# Side-chain swaps in a minibinder against LexA

Target, the bacterial repressor LexA: MQKYQDKIYKFFKKNKRMPSFREISRITGLKSTNAVSKLVDRLAAQGVIQKDAAGKLIPKNLWGATKILGTVAAGFPSPAEEELVDTISLDEFLIAKKEATYMLKVSGDSMIDAGIHPGDMVLAERNRTPKEGDIVIAEVDNEWTMKYLRKQNGRLVLEPANKKYKTIVPDAELNIAAVVIAVIRKYH

Starting binder, 67 residues: SNRVEVRYPNAPPDGEAAREYPLPYSPALEGLSLEELARLGPIEFDLSDPEQRRAFIRLIRRLMRNQ

A model of the two together, with the target as the first chain:
């Protein structure tokens, strides 16, 4: 499974698009359409890819998140996963880390009272010095989140804009990776 | 609808009410700095209008370059 995922990732990185089922057959060596279909179904079930309504493949976690995150952050999913759901996948964040500003898709609702809704895009500036009141992209206890930066009792804390969620008081160091500078919303 | 809104997160201003409705795009906005645009609050673009679609793309590129 992992070796096939790595080949699909390599194709995506080189071609900037997902492979077709025929291309998957070629790059994996799987000779039957049934074998390719089963591979695609397993990767979709694992959240590595997604099928759209037309049956086309969309990447979600092609990077083999456990291998990439095993050296940088302790695993991607956790109870604070709801907080990371407010941001674009970690893999897209890592892909864009050379940019001065990252564009991330919001997938959760912890900042709803700040006017940031699921499905919005945010632009997050990497080289900006964060200050109290900013909305930041931060890593806390090896998990990524988007929250207000606040100061409480002389310490920096991460405050949601949604009463459903608790303020995060870091047990260890707080790593602020970017400051949100713009929110983009498309209407239908 | 092909409408898109660009909004800048604000620090809470002392005594100022946040503007509720986005400002419709106009060509006059093209001359403003990113800081001046941020002070205007949310700006709405109609992407079905080719001029507004180009203006939206230009703004995004400016923001991506931090200019």
């Amino acid at each position: 499974m992992q070796k096939y995922q790595d080949k699909i990732y390599k194709f995506f990185k080189k071609n900037k698009r997902m492979p077709s089922f025929r291309e998957i057959s070629r790059i994996t060596g799987l000779k039957s359409t049934n074998a390719v279909s089963k591979l695609v179904d397993r990767l979709a079930a694992q959240g590595v890819i997604q099928k759209d309504a037309a049956g086309k493949l969309i990447p979600k976690n092609l990077w083999g998140a456990t291998k990439i995150l095993g050296t940088v952050a302790a695993g991607f999913p956790s109870p604070a996963e709801e907080e990371l759901v407010d941001t674009i996948s970690l893999d897209e964040f890592l892909i864009a880390k050379k940019e001065a500003t990252y564009m991330l898709k919001v997938s959760g609702d912890s900042m709803i009272d700040a006017g940031i809704h699921p499905g919005d895009m945010v632009l997050a500036e990497r080289n900006r010095t964060p200050k109290e009141g900013d909305i930041v992209i931060a890593e806390v206890d090896n998990e990524w989140t988007m929250k207000y930066l606040r100061k409480q009792n002389g310490r920096l804390v991460l405050e949601p804009a949604n009463k459903k969620y608790k303020t995060i008081v870091p047990d260890a160091e707080l790593n602020i990776a970017a400051v949100v500078i713009a929110v983009i919303r498309k209407y239908h | 609808s092909n409408r898109v809104e660009v909004r800048y997160p604000n620090a809470p201003p002392d005594g100022e009410a946040a503007r509720e409705y986005p400002l419709p795009y106009s060509p006059a906005l093209e001359g403003l700095s990113l800081e001046e645009l941020a002070r205007l609050g949310p700006i709405e673009f109609d992407l079905s209008d080719p001029e507004q679609r180009r203006a939206f793309i230009r703004l995004i590129r400016r923001l991506m370059r931090n200019q």

The site centers on the LexA stretch from V180 to Y187, which is mostly β-strand. The binder's first strand runs alongside it, with backbone hydrogen bonds from binder R3, E5 and R7 to target Y187, R185 and V183, respectively. The binder's third helix lies against target T101, L123 and I184.

All structures and binding effects described here come from computation, and none has been measured. Each trial makes one or more swaps in the baseline, meaning the best design so far, and is compared with it.

## Trial 1: I60T

Binder I60, in the third helix, packs against target I184. Replacing it with threonine is predicted to be deleterious, and the baseline stays. The variant cannot be placed reliably on LexA. Threonine is smaller and carries a hydroxyl, so it probably makes a poorer partner for the hydrocarbon side chain of I184.

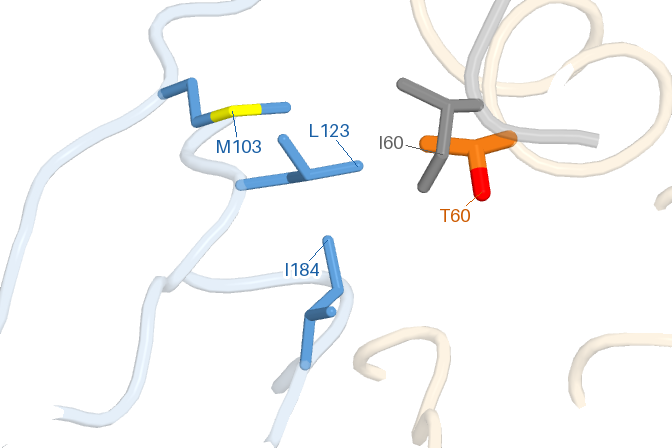
I60T near target M103, L123 and I184, with the old side chain in gray, the new one in orange and target residues in blue. These views use one predicted model apiece and draw its polar contacts as dashes; only those that persist from model to model count as bonds in the text.

## Trial 2: N2R, V4S and E5Q

Binder N2, in the opening loop, grazes target K186 and Y187. In the first strand, V4 packs against target R185 and K186, while E5 pairs with the R185 backbone and both packs against and hydrogen-bonds to Y187.

The combination is predicted to be strongly deleterious and is dropped. No dependable pose emerges. Serine gives up valine's packing surface and strand preference, and the other swaps make the segment more positive beside target R185 and K186. Any of these could contribute.

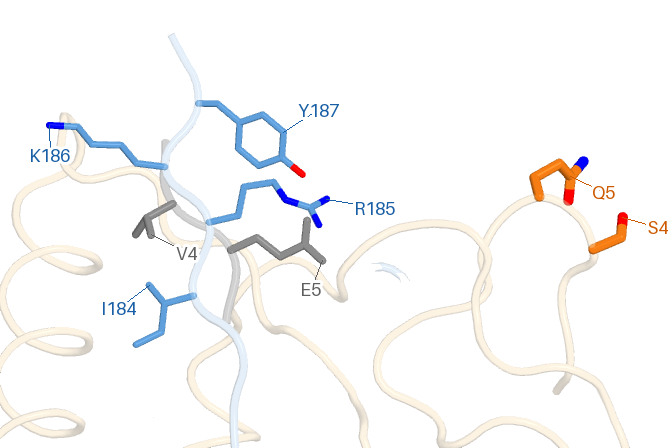
V4S and E5Q beside target I184, R185, K186 and Y187.

## Trial 3: E5L

Here binder E5, the strand residue touching target R185 and Y187, is changed alone. The predicted effect is deleterious, so glutamate remains. The binding mode becomes uncertain. Leucine could still pair through its backbone, but its side chain can neither hydrogen-bond to Y187 nor complement the charge of R185. A need for the carboxylate would also fit the trial containing E5Q.

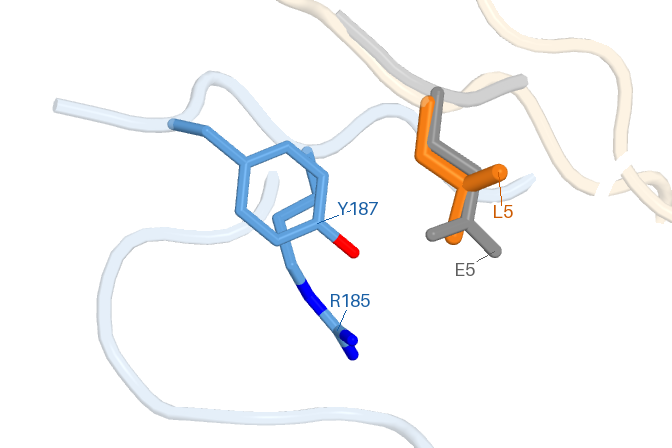
E5L beside target R185 and Y187.

## Trial 4: R3Y and M64H

Binder R3 pairs its backbone with target Y187 and packs against that residue. M64, in the third helix, rests on target T101. Together these swaps are predicted to be highly deleterious, and neither is kept. There is no trustworthy pose to inspect. Both put rigid rings in place of long, flexible side chains, which may fit poorly, but their effects cannot be separated.

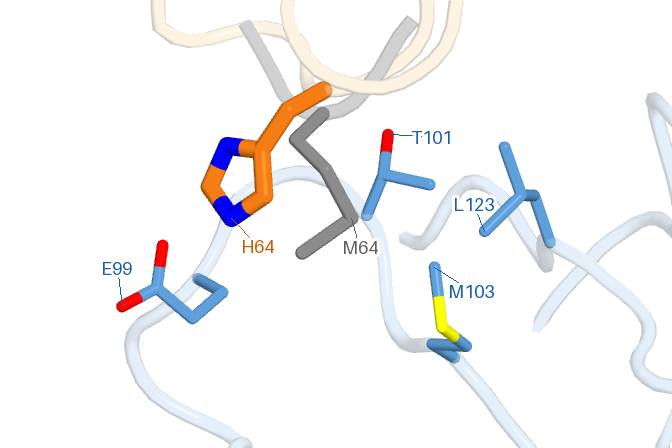
M64H among target E99, T101, M103 and L123.

## Trial 5: N66E

Binder N66, in the C-terminal loop, only brushes target E125. The swap is predicted to be neutral, leaving the baseline unchanged. E66 makes no lasting target contact, while binder F56 picks up packing against target F76. The flexible tail can probably hold the new negative charge away from E125 at little cost.

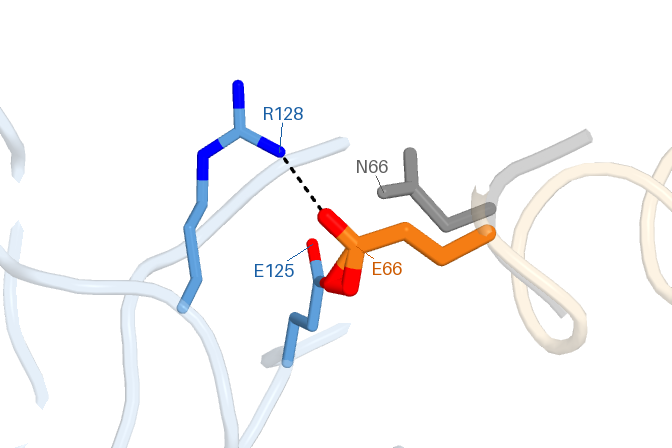
N66E near target E125 and R128.

## Trial 6: P9L

Binder P9 sits in the loop just after the first strand, against target V180, I181 and A182. Leucine here is predicted to be beneficial, and this variant becomes the baseline.

L9 packs against target V180, I181 and V183 and forms a backbone hydrogen bond with I181. Binder Y8 gains packing on I181 and M64 on target L123, while R7 loses its packing on V183. Proline has no backbone NH to donate, so replacing it probably lets the strand pairing extend, with leucine covering the hydrophobic patch alongside.

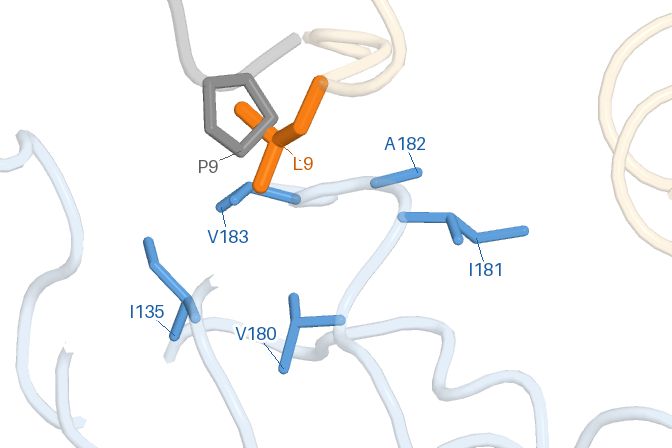
P9L with target I135, V180, I181, A182 and V183.

## Trial 7: R3V, L9I and Y21I

Binder R3 lies against target Y187, and L9 against V180, I181 and V183, each also making a backbone hydrogen bond. Y21 is a loop residue with no consistent target contact. The prediction for this set is strongly deleterious, so it is discarded.

V3 and I9 retain their predecessors' contacts, and I21 stays off the target. The pose shifts, and binder M64 loses target L123. These contacts do little to explain so large a drop, and no single swap can be blamed.

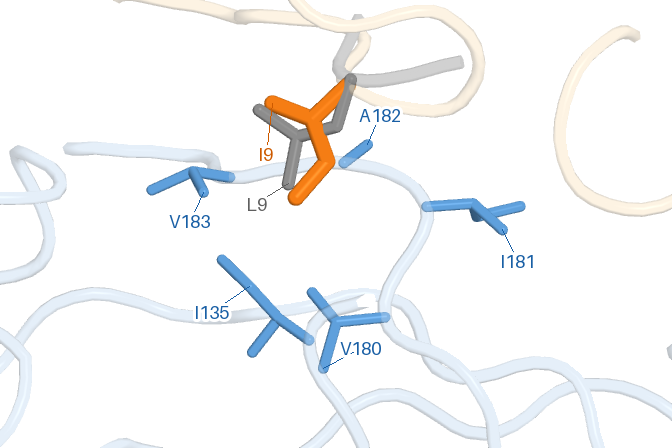
L9I against target I135, V180, I181, A182 and V183.

## Trial 8: Y8F, A11R and R61E

Binder Y8, in the first strand, packs against target I181. Neither A11, in the following loop, nor R61, in the third helix, touches LexA steadily. This group is predicted to be beneficial, and all three swaps enter the baseline.

F8 only skims target I181 and A182, E61 has no steady contact, and R11 comes close to target R128, a like charge. The binder shifts, with R7 regaining its packing on target V183 and M64 losing L123. The new side chains offer no clear explanation for the gain, which belongs to the group as a whole.

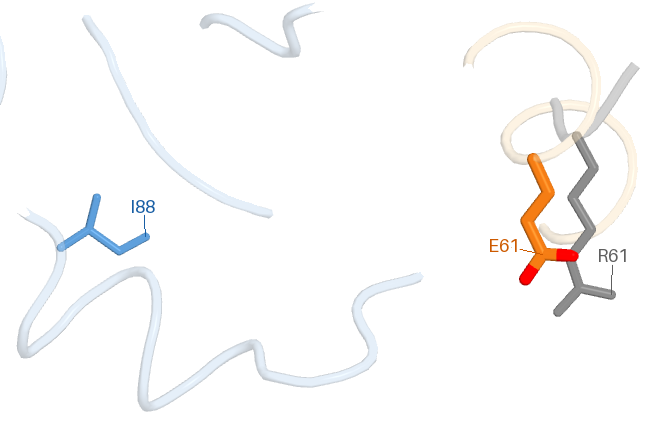
R61E shown with target I88.

## Trial 9: R3V and M64H

In this baseline, binder R3 pairs with the backbone of target Y187. M64 packs against target K97 and T101 and has a backbone hydrogen bond to T101. The two swaps are predicted to be deleterious and are not carried forward.

V3 keeps the pairing, and H64 keeps its T101 contacts but not K97. The pose moves, and binder N2 loses a hydrogen bond to target K186. The shorter side chains may support this part of the interface less well, though either swap could be responsible.

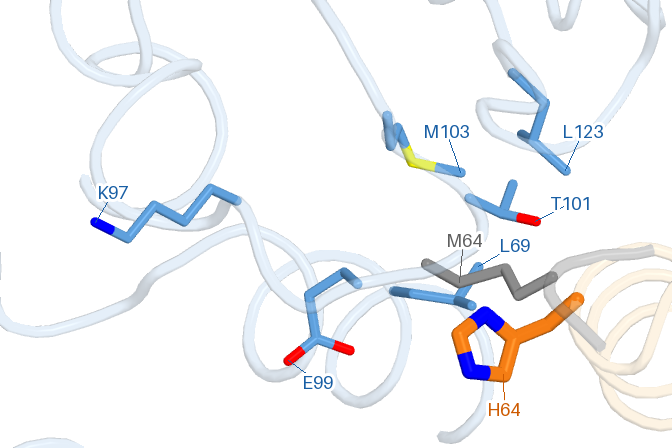
M64H with target L69, K97, E99, T101, M103 and L123.

## Trial 10: Y21E, S26D and L63M

Binder loop residues Y21 and S26 have no regular contact with LexA, whereas L63, in the third helix, packs against target L123. The set comes out as deleterious in the prediction, and the baseline holds.

In a shifted pose, M63 touches target L123 and A182 and makes a backbone hydrogen bond to T101. E21 and D26 remain off the target. The contacts do not account for the loss, although the added acids might unsettle the binder's own fold.

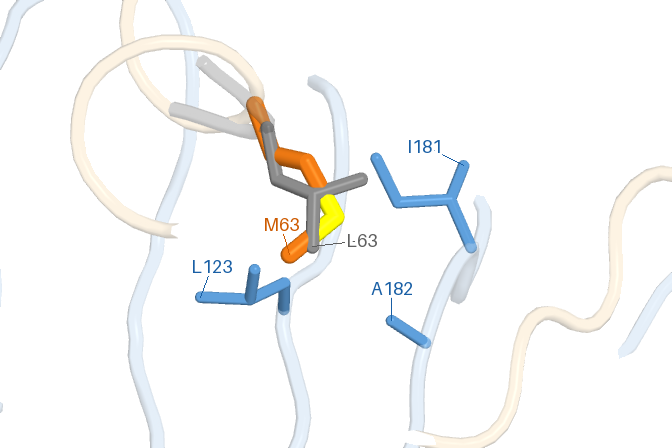
L63M near target L123, I181 and A182.

## Trial 11: P42I and L63M

Binder P42, in the second strand, makes no steady target contact, and L63 rests on target L123. This pair is predicted to be beneficial and gives the new baseline.

The pose shifts, with I42 still off the target. M63 packs against target L123 and I181 and makes a backbone hydrogen bond to T101, while binder M64 gains target M103. Flexible methionine may reach further across this hydrophobic surface, and isoleucine may suit the strand better than proline. L63M also appeared in the preceding, deleterious set, so it cannot be credited alone.

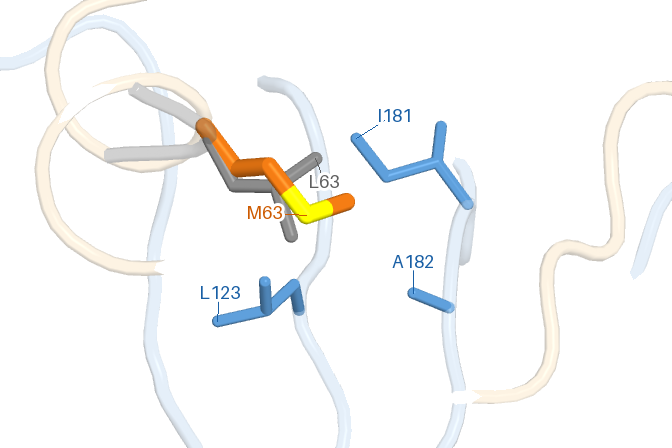
L63M with target L123, I181 and A182.

## Trial 12: R7L

Binder R7, in the first strand, hydrogen-bonds to the backbone of target A114 and G115, and also pairs with and packs against V183. A strongly deleterious effect is predicted for leucine, so arginine stays. The variant has no well-defined placement on LexA. Leucine lacks arginine's reach and hydrogen-bond donors, which suggests that the link to A114 and G115 is an important anchor.

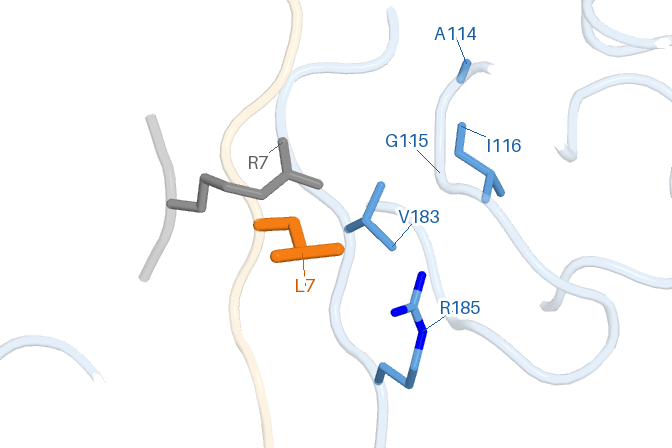
R7L near target A114, G115, I116, V183 and R185.

## Trial 13: R53F

Binder R53 lies in the third helix, without a persistent target contact. Phenylalanine is predicted to be deleterious here and is not adopted. F53 does not engage LexA either, so the contacts leave the result unexplained. Trading a charged, helix-friendly residue for an aromatic one may affect the binder itself.

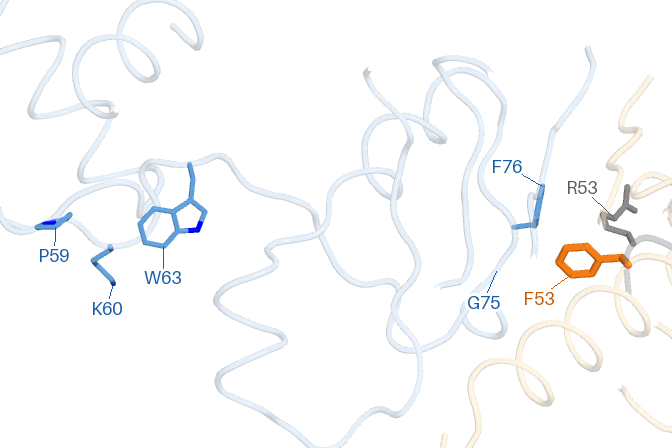
R53F shown with target P59, K60, W63, G75 and F76.

## Trial 14: R3I, L47G and M64F

Binder R3 pairs with and packs against target Y187, and loop residue L47 lightly touches target K186. M64 packs against target T101 and M103 and shares a backbone hydrogen bond with A100.

Predicted to be severely deleterious, these swaps are all set aside. The complex cannot be modelled with confidence. Glycine may loosen the binder, phenylalanine may crowd the helix contact, and isoleucine may cover Y187 less well, but none is tested alone.

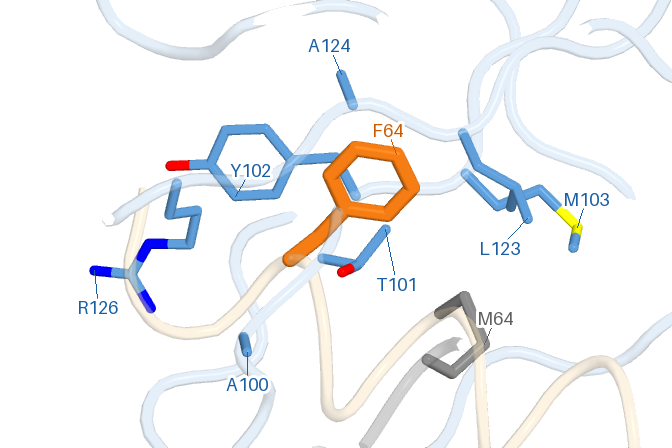
M64F among target A100, T101, Y102, M103 and L123.

## Trial 15: F8L

Binder F8, in the first strand, makes only glancing contact with target I181 and A182. The swap is predicted to be deleterious, so phenylalanine is retained.

L8 touches the same residues just as lightly. Elsewhere, binder R7 loses its packing on target V183, and M63 trades I181 for A182 and loses its hydrogen bond to T101. An aromatic ring here, whether tyrosine or phenylalanine, may help position the strand and helix.

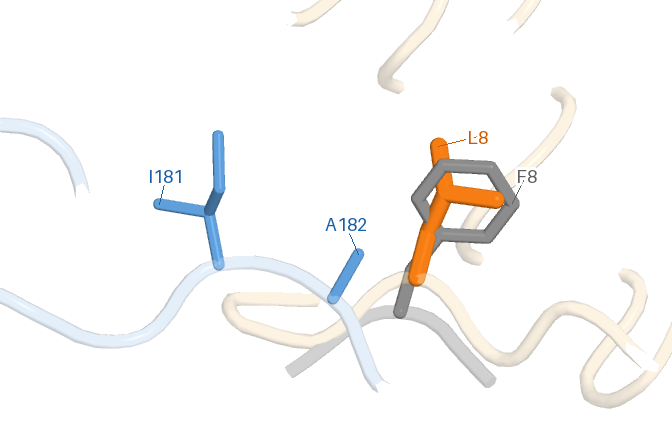
F8L beside target I181 and A182.

## The resulting design

The best design overall is the baseline from trial 11: SNRVEVRFLNRPPDGEAAREYPLPYSPALEGLSLEELARLGIIEFDLSDPEQRRAFIRLIERMMRNQ

It carries Y8F, P9L, A11R, P42I, R61E and L63M. It is predicted to bind far better than the starting design, and its interface is modelled with confidence.

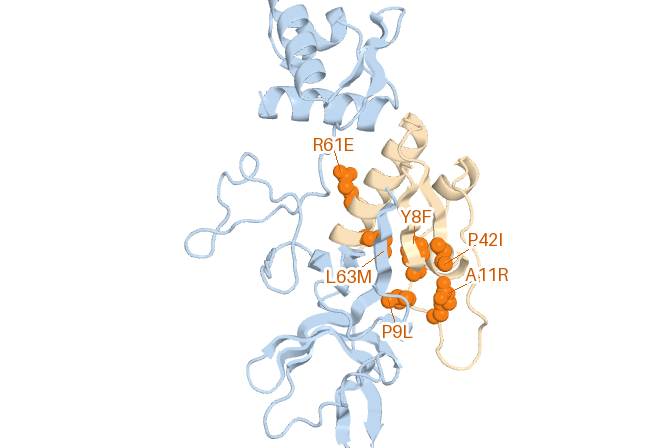
The whole final complex, with LexA in pale blue, the binder in pale orange and side chains that differ from the start as orange spheres.

## What LexA wants from a binder

The predictions favor a strand that pairs with target Y187, R185, V183 and I181 through binder positions 3, 5, 7 and 9. They favor glutamate at 5 beside R185 and Y187, arginine at 7 to reach the backbone of A114 and G115, and an aromatic residue at 8. At 9, leucine supplies both a backbone NH and hydrophobic packing.

On the helix, the favored side chains are hydrophobic: F56 and I60 against target I184, M63 against L123 and I181, and M64 against T101 and M103. The case for keeping binder R3, V4 and M64, and for choosing M63, is less direct, because these positions change only alongside others.

The predictions argue against proline at 9, threonine at 60, leucine at 5, 7 or 8, and phenylalanine at 53. The results at 8 and 53 suggest that even residues with little or no target contact can affect predicted binding.